The target was a carrier domain-containing protein from Frankiaceae, or possibly just one domain of it.

Target sequence: MSQQVEDIEIFIIDIVSQRLEVPVEEIPSDAAIGSFGIDSFGAVEIAVALKNTYDVLFVAGEIGVDFTIADIAELAVEKLAQPVDVGA

Starting binder sequence: SPFTAEEEELIANGPKVYLPDKLMDELVENLANSMMNAIKKGGEAFVEMAAFVDKILREVAIRFGLEQMEEFRRKYEERVREKLKEMLQ

Here is the predicted structure of the unmutated complex.
């Protein structure tokens, strides 16, 4: 697992920990986020947080409640590897 | 801290749940942009995004109450109308 993916996983875990009010140690990166209480609103919240911190763009609904935190972090790294705007 | 750890937990878990205005606006913007993409694709993409927005509104109502849900909905609809107007000019 790349350091970049791991860093983003930790970031998402911190958001989920704060939202669910549970310790970071109790948040699995390899289980569906819906299985431990994140609904569709929470998934969009994660998307907004990733935009704010990493400038990656997720369309609403692109992060499904069936995704794992690892899945989301991997997608974020993939998006960071593809330039979004070269004309800015 | 003048409070015990137990008291701080009770305060953090108080009966009122609040959606900060800045977070509401950021979520609204994400949803409005996503709806614009779905409108441009048309067909099933639009139907699916409309259903997703309805799901989000239900979740907002459950978490934050009907008043905040209505405010969220109004802001969302306004942003979509503004984006449609920009697209058509």
């Amino acid at each position: 697992m790349s350091q970049q993916v791991e860093d983003i996983e930790i970031f998402i875990i911190d958001i989920v920990s704060q939202r669910l009010e549970v310790p970071v140690e109790e948040i699995p990166s390899d289980a569906a986020i819906g299985s431990f209480g994140i609904d569709s609103f929470g998934a969009v919240e994660i998307a907004v947080a990733l935009k704010n911190t990493y400038d990656v763009l997720f369309v609403a609904g692109e992060i499904g409640v069936d995704f794992t935190i690892a899945d989301i972090a991997e997608l974020a790294v993939e998006k960071l590897a593809q330039p979004v705007d070269v004309g800015a | 801290s003048p409070f015990t750890a137990e008291e701080e937990e009770l305060i953090a878990n108080g009966p009122k749940v609040y959606l900060p205005d800045k977070l509401m606006d950021e979520l609204v913007e994400n949803l409005a942009n996503s709806m614009m993409n779905a409108i441009k694709k048309g067909g099933e993409a639009f139907v699916e995004m409309a259903a997703f927005v309805d799901k989000i509104l239900r979740e907002v109502a459950i978490r934050f109450g009907l008043e905040q849900m209505e405010e969220f909905r109004r802001k969302y609809e306004e942003r979509v109308r503004e984006k449609l107007k920009e697209m058509l000019q």

Every structure and binding outcome here was predicted by computation, and none was measured.

## Mutant 1

Basically, Phe52→Tyr, Ile62→Val and Arg63→Lys pushed predicted binding upward, and this mutant became the working design. On the binder's third helix, Tyr52 lay against the target's Ser40, Val44, Ala60 and Gly61, just as phenylalanine had. Lys63 kept the salt bridge to target Asp39 and the contact with Phe41, but no longer sat near the positive charge of target Arg19. Position 62 made no lasting contact either way, while binder Met49 newly reached Ala60. Less repulsion and extra packing may have helped, though no single mutation could claim the credit.

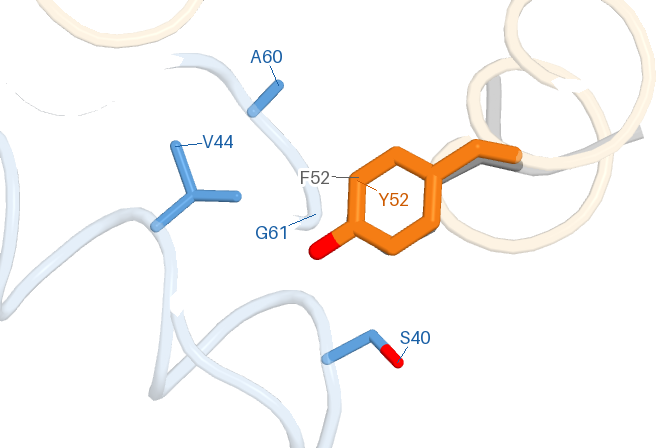
Phe52→Tyr beside target Ser40, Val44, Ala60 and Gly61, with the old side chain gray, the new one orange and target residues blue. Only one of the repeated predictions is pictured each time, with dashes for its possible hydrogen bonds; a bond that most other predictions lack is treated as absent in the text.

## Mutant 2

For this binder, Leu19→Met, Glu59→Trp and Phe64→Tyr severely hindered predicted binding. No reliable bound structure emerged. All three original side chains had touched target Phe41, Leu19 from a loop and the others from the third helix. Glu59 had also hydrogen-bonded to the backbone of Ser40 and Phe41. Tryptophan has no carboxylate to accept those bonds, and its bulk may have crowded the site.

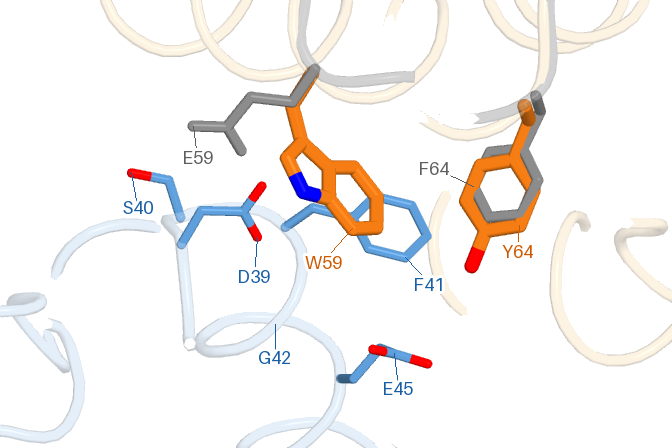
Glu59→Trp and Phe64→Tyr, overlaid on the earlier pose, near target Asp39, Ser40 and Phe41.

## Mutant 3

With Leu27→Met and Ile56→Val in place, the binder outperformed the working design in the predictions, and both mutations were carried forward. On the second helix, Met27 kept leucine's contacts with target Phe41 and Val44 but dropped Glu45. On the third, the smaller Val56 touched Ser40 and no longer Phe41. Both positions stayed hydrophobic, but since they only lost contacts, the gain had no clear explanation.

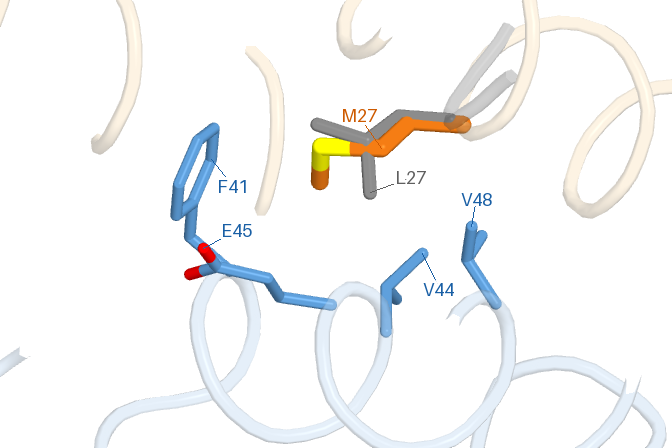
Leu27→Met beside target Phe41, Val44, Glu45 and Val48.

## Mutant 4

Basically, Met27→Gly and Asn33→Arg pushed predicted binding sharply downward. The complex could no longer be modelled with confidence. Binder Met27 had covered target Phe41 and Val44, while Asn33 had touched Ala88 at the end of the target chain. Glycine offers no side chain for packing and tends to loosen helices, so it was the likelier culprit, although the arginine was never tested separately.

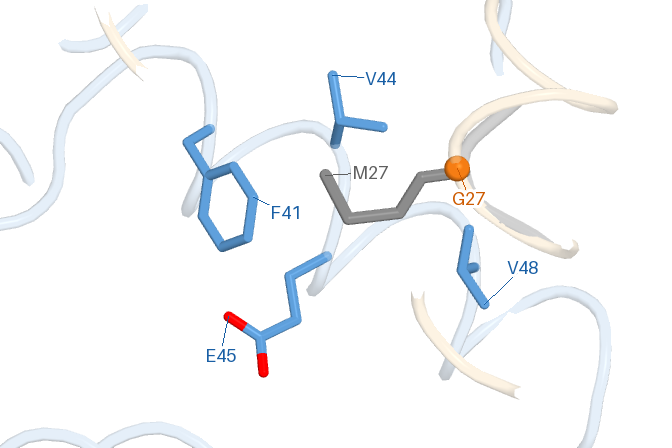
Met27→Gly, overlaid on the earlier pose, near target Phe41, Val44, Glu45 and Val48.

## Mutant 5

For this binder, Met27→Leu, Tyr52→Phe and Lys63→Arg greatly hindered predicted binding. The mutant had no dependable placement on the target. That was surprising, because each mutation restored a starting residue. Leucine had previously packed against target Phe41 and Val44, phenylalanine had covered the same patch as tyrosine, and arginine had paired with Asp39. The contacts did not account for so large a drop.

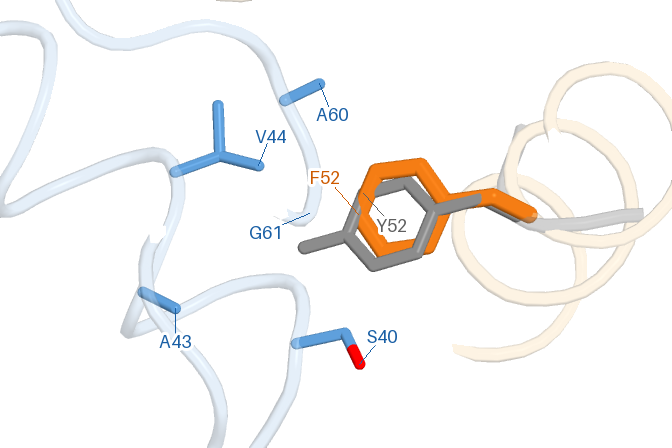
Tyr52→Phe, overlaid on the earlier pose, near target Ser40, Val44, Ala60 and Gly61.

## Mutant 6

With Glu26→Gln, Asn30→Leu and Asn37→Leu in place, the binder was predicted to outperform the working design, and so replaced it. All three sat on the binder's second helix. Gln26 stayed against target Val48 but lost the hydrogen bond to Asn52. Leu30 gave up a hydrogen bond to the Phe58 backbone and packed against Ala47 and Ala60 instead. Position 37 only grazed Val59, before and after. Covering two small nonpolar side chains with leucine may have been worth more than the lost bonds.

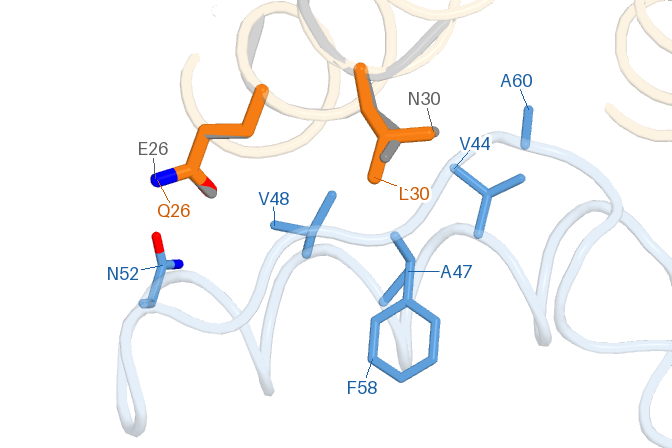
Asn30→Leu and Glu26→Gln beside target Ala47, Val48, Asn52, Phe58 and Ala60.

## Mutant 7

Basically, Tyr52→Phe, Lys63→Arg and Glu70→Asp left predicted binding about where it was, and they were not kept. Binder Phe52 touched the same target residues as tyrosine, and Arg63 preserved both the Asp39 salt bridge and the Phe41 contact. Position 70, on the fourth helix, stayed out of the interface. In this setting the tyrosine hydroxyl seemed dispensable, and either positive side chain appeared to serve at 63.

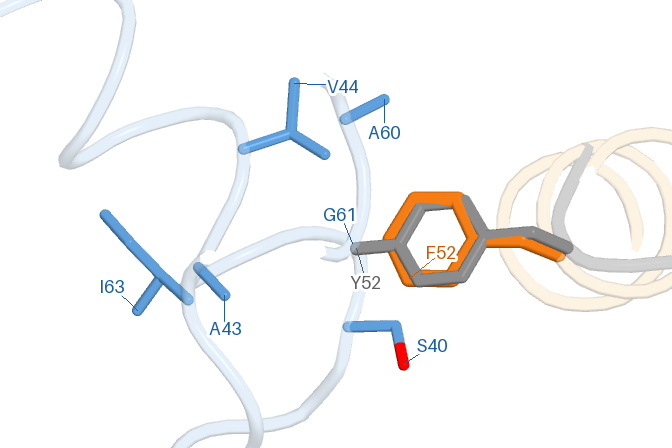
Tyr52→Phe beside target Ser40, Val44, Ala60 and Gly61.

## Mutant 8

For this binder, Met49→Asn, Glu59→Asp and Val60→Ser badly hindered predicted binding. Asn49 only brushed target Ala60, where methionine had packed against it. The shorter Asp59 kept the hydrogen bond to the Ser40 backbone but lost the one to Phe41, along with packing against both, and it remained near the like-charged Asp39. Ser60 still touched Phe41, and binder Phe72 now did too. The shorter reach at 59 and the two polar replacements at nonpolar spots probably shared the cost.

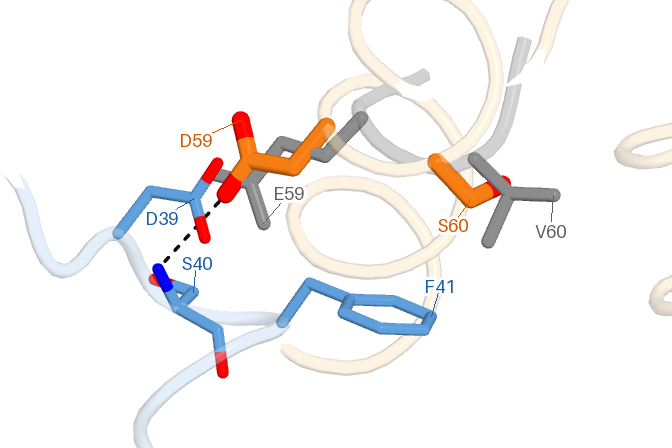
Glu59→Asp and Val60→Ser beside target Asp39, Ser40 and Phe41.

## Mutant 9

With Leu30→Arg and Leu31→His in place, the binder fell far short of the working design in the predictions. Its position on the target became uncertain. Leu30 had rested on target Ala47 and Ala60, and Leu31 had lightly touched Val44 and Ala60. Those side chains offer nothing to a charge or a polar ring, so burying arginine and histidine there was probably costly.

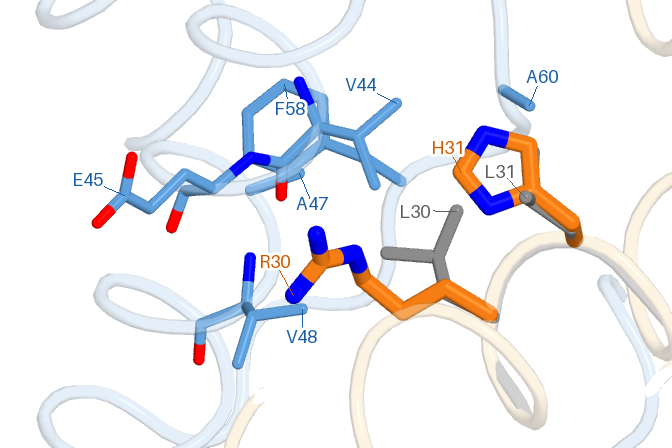
Leu30→Arg and Leu31→His, overlaid on the earlier pose, near target Val44, Ala47 and Ala60.

## Mutant 10

Basically, Leu30→Gln, Leu37→Arg and Lys63→Phe drove predicted binding steeply downward. No trustworthy complex was obtained. The mutations replaced the leucine over target Ala47 and Ala60, put a charge near Val59, and removed the positive partner of Asp39. Polarity at binder position 30 was an incomplete explanation, since asparagine had been tolerated there earlier. Losing the salt bridge may have mattered as well.

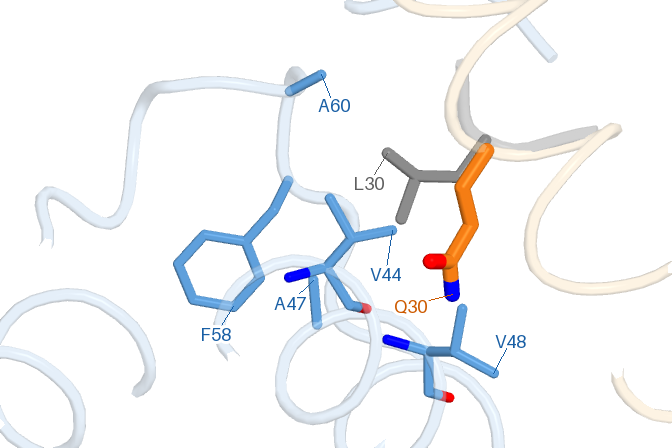
Leu30→Gln, overlaid on the earlier pose, near target Ala47, Phe58 and Ala60.

## Mutant 11

For this binder, Gln26→Arg, Met49→Gly and Tyr52→Asn were a major hindrance to predicted binding. The modelling did not settle on a bound arrangement. Gln26 had touched target Val48, Met49 had touched Ala60, and the Tyr52 ring had spanned Ser40, Val44, Ala60 and Gly61. Shrinking both 49 and 52 likely stripped away much of the cover around Ala60, and glycine may also have weakened the binder's third helix.

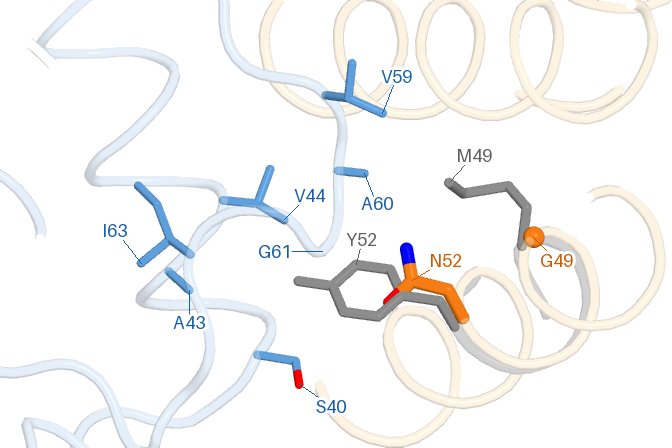
Tyr52→Asn and Met49→Gly, overlaid on the earlier pose, near target Ser40, Val44, Ala60 and Gly61.

## Mutant 12

With Tyr52→Phe and Val56→Ala in place, the binder was predicted to underperform the working design by a wide margin. Phe52 kept the ring's usual contacts, and binder Met27 gained one with target Glu45. Val56 had been touching both Ser40 and Phe41 in the working design, but Ala56 made no stable contact. Because mutant 7 had tolerated Phe52, suspicion fell on the alanine, which was probably too small to fill the space.

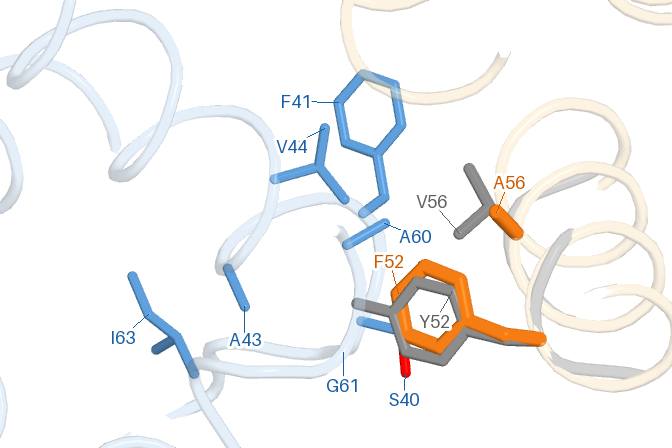
Tyr52→Phe and Val56→Ala beside target Ser40, Phe41, Val44 and Ala60.

## Mutant 13

Basically, Ser34→Phe, Leu37→Val and Lys55→Thr pushed predicted binding a long way downward. On the second helix, Phe34 touched target Phe58, Val59, Ala60 and Ile63, but lost serine's hydrogen bond to the Ala60 backbone. Val37 packed more closely on Val59, while Thr55 kept only a trace of lysine's contact with Ser40. Meanwhile, binder Leu30 and Tyr52 both lost Ala60, and Tyr52 also lost Gly61. The large new ring may have wedged that target loop away from its other partners.

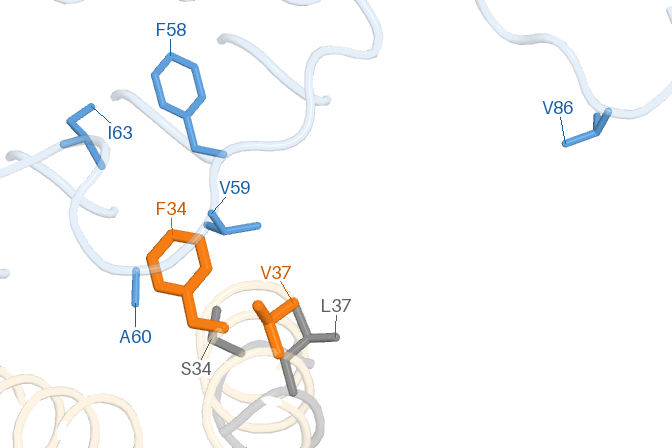
Ser34→Phe and Leu37→Val beside target Phe58, Val59, Ala60 and Ile63.

## Mutant 14

For this binder, Leu19→Tyr, Met27→Phe and Met49→Tyr strongly hindered predicted binding. No convincing bound structure remained. Leu19 and Met27 had both touched target Phe41, Met27 had also reached Val44, and Met49 had met Ala60. Each aliphatic side chain gave way to a broad, rigid ring, so crowding was plausible, though it could not be pinned on one position.

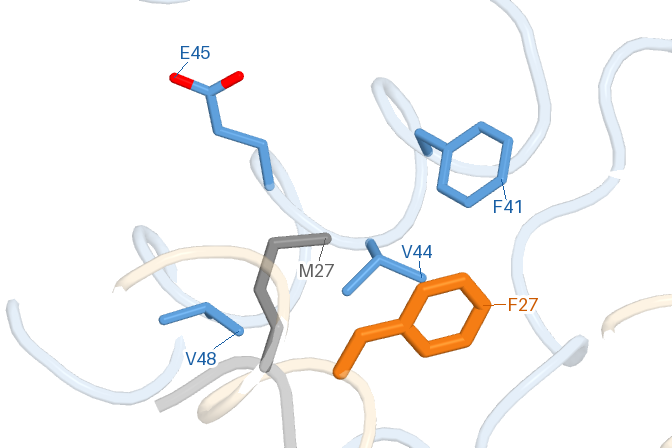
Met27→Phe with target Phe41, Val44, Glu45 and Val48.

## Mutant 15

With Leu37→Phe, Glu59→Ala and Lys63→Ala in place, predicted binding fell well below that of the working design. The binder could not be placed reliably. Leu37 had only skimmed target Val59, so the alanines looked more consequential. They removed the groups that bonded to the Ser40 and Phe41 backbone and paired with Asp39, and they left less to pack against Phe41. Relieving the repulsion between binder Glu59 and Asp39 evidently did not compensate.

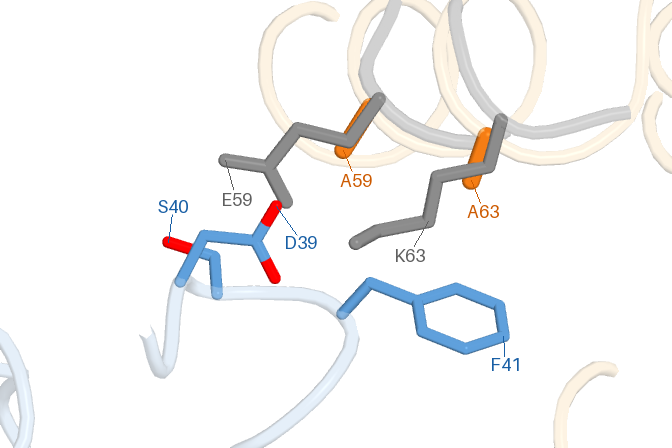
Glu59→Ala and Lys63→Ala, overlaid on the earlier pose, near target Asp39, Ser40 and Phe41.

## Mutant 16

Basically, Met27→Leu and Tyr52→Phe moved predicted binding almost nowhere, and the working design stayed. Leu27 held on to target Phe41 and Val44 and added Glu45 and Val48, while Phe52 matched tyrosine's contacts. Elsewhere, binder Leu19 lost Phe41 and Leu23 lost Glu45, perhaps cancelling the gains. All the mutations of mutant 5 had now been tolerated in other combinations, suggesting that its drop depended on the surrounding sequence or on uncertainty in the prediction.

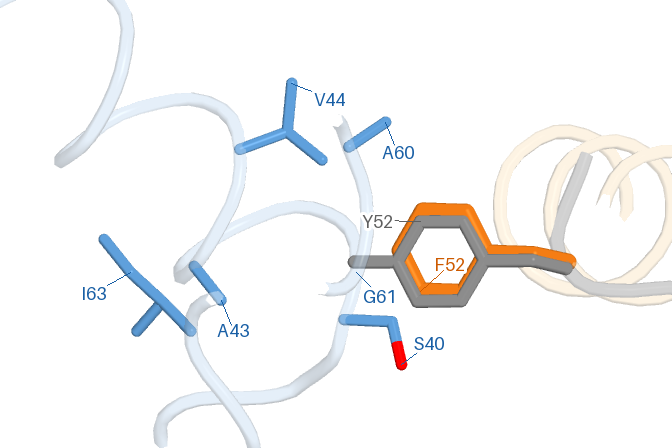
Tyr52→Phe beside target Ser40, Val44, Ala60 and Gly61.

## Mutant 17

For this binder, Leu30→His, Leu37→Val and Glu59→Tyr hindered predicted binding severely. His30 kept target Ala60 and traded Ala47 for Val44, Val48 and Phe58, while Val37 grazed Val86 instead of Val59. Tyr59 still touched Asp39 and Phe41 and hydrogen-bonded to target Arg19, but lost both of glutamate's backbone bonds. Binder Tyr52 picked up a bond to the Ser40 backbone, yet Lys55 and Val56 lost Ser40, and Leu19 lost Phe41. The new contacts apparently could not make up for the disturbed fit around Ser40 and Phe41.

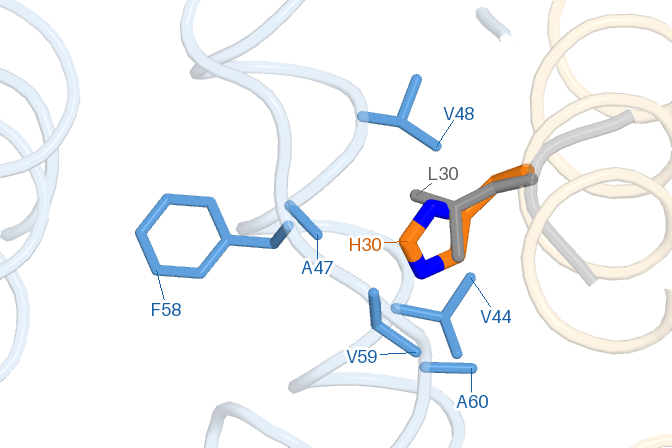
Leu30→His beside target Val44, Ala47, Val48, Phe58 and Ala60.

## What the predictions favored

The best design was mutant 6, which had a confidently modelled interface and far better predicted binding than the start. It carried Glu26→Gln, Leu27→Met, Asn30→Leu, Asn37→Leu, Phe52→Tyr, Ile56→Val, Ile62→Val and Arg63→Lys.

Final binder sequence: SPFTAEEEELIANGPKVYLPDKLMDQMVELLANSMMLAIKKGGEAFVEMAAYVDKVLREVAVKFGLEQMEEFRRKYEERVREKLKEMLQ

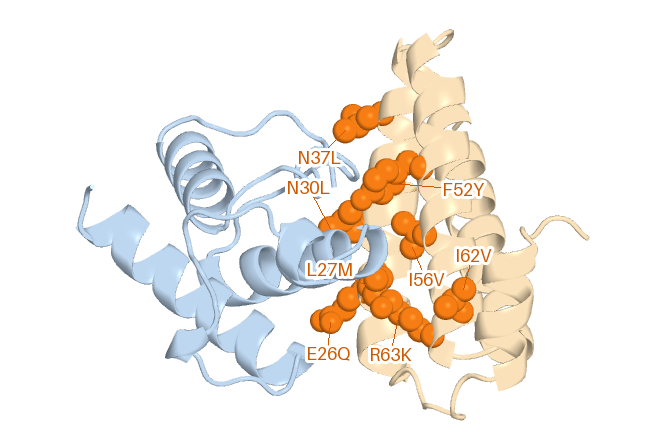
The final complex, with the target pale blue, the binder pale orange and side chains that differ from the start as orange spheres.

Because mutations always came in groups, the preferences at individual positions remained inferences. The predictions favored a close hydrophobic fit around target Phe41 and Val44, supplied by binder Leu19, Met27, Val56, Val60 and Phe64. Leucine could also serve at 27, and position 56 seemed to need more than alanine. An aromatic ring at 52, either tyrosine or phenylalanine, spanned the surface from Ser40 to the Ala60 loop. Leu30 and Met49 added nonpolar cover there, with the small Ser34 hydrogen-bonding to the loop's backbone.

At the start of the target helix, the predictions favored glutamate at binder position 59, long enough to bond to the backbone of both Ser40 and Phe41 despite the nearby Asp39. They also favored lysine or arginine at 63 to pair with that aspartate.

The changes to avoid were those that accompanied large predicted losses: replacing Glu59, removing the charge at 63, shrinking the side chains at 27, 49, 52 or 56, exchanging Leu30 for a polar or charged residue, and introducing bulky rings at 19, 27, 34 or 49.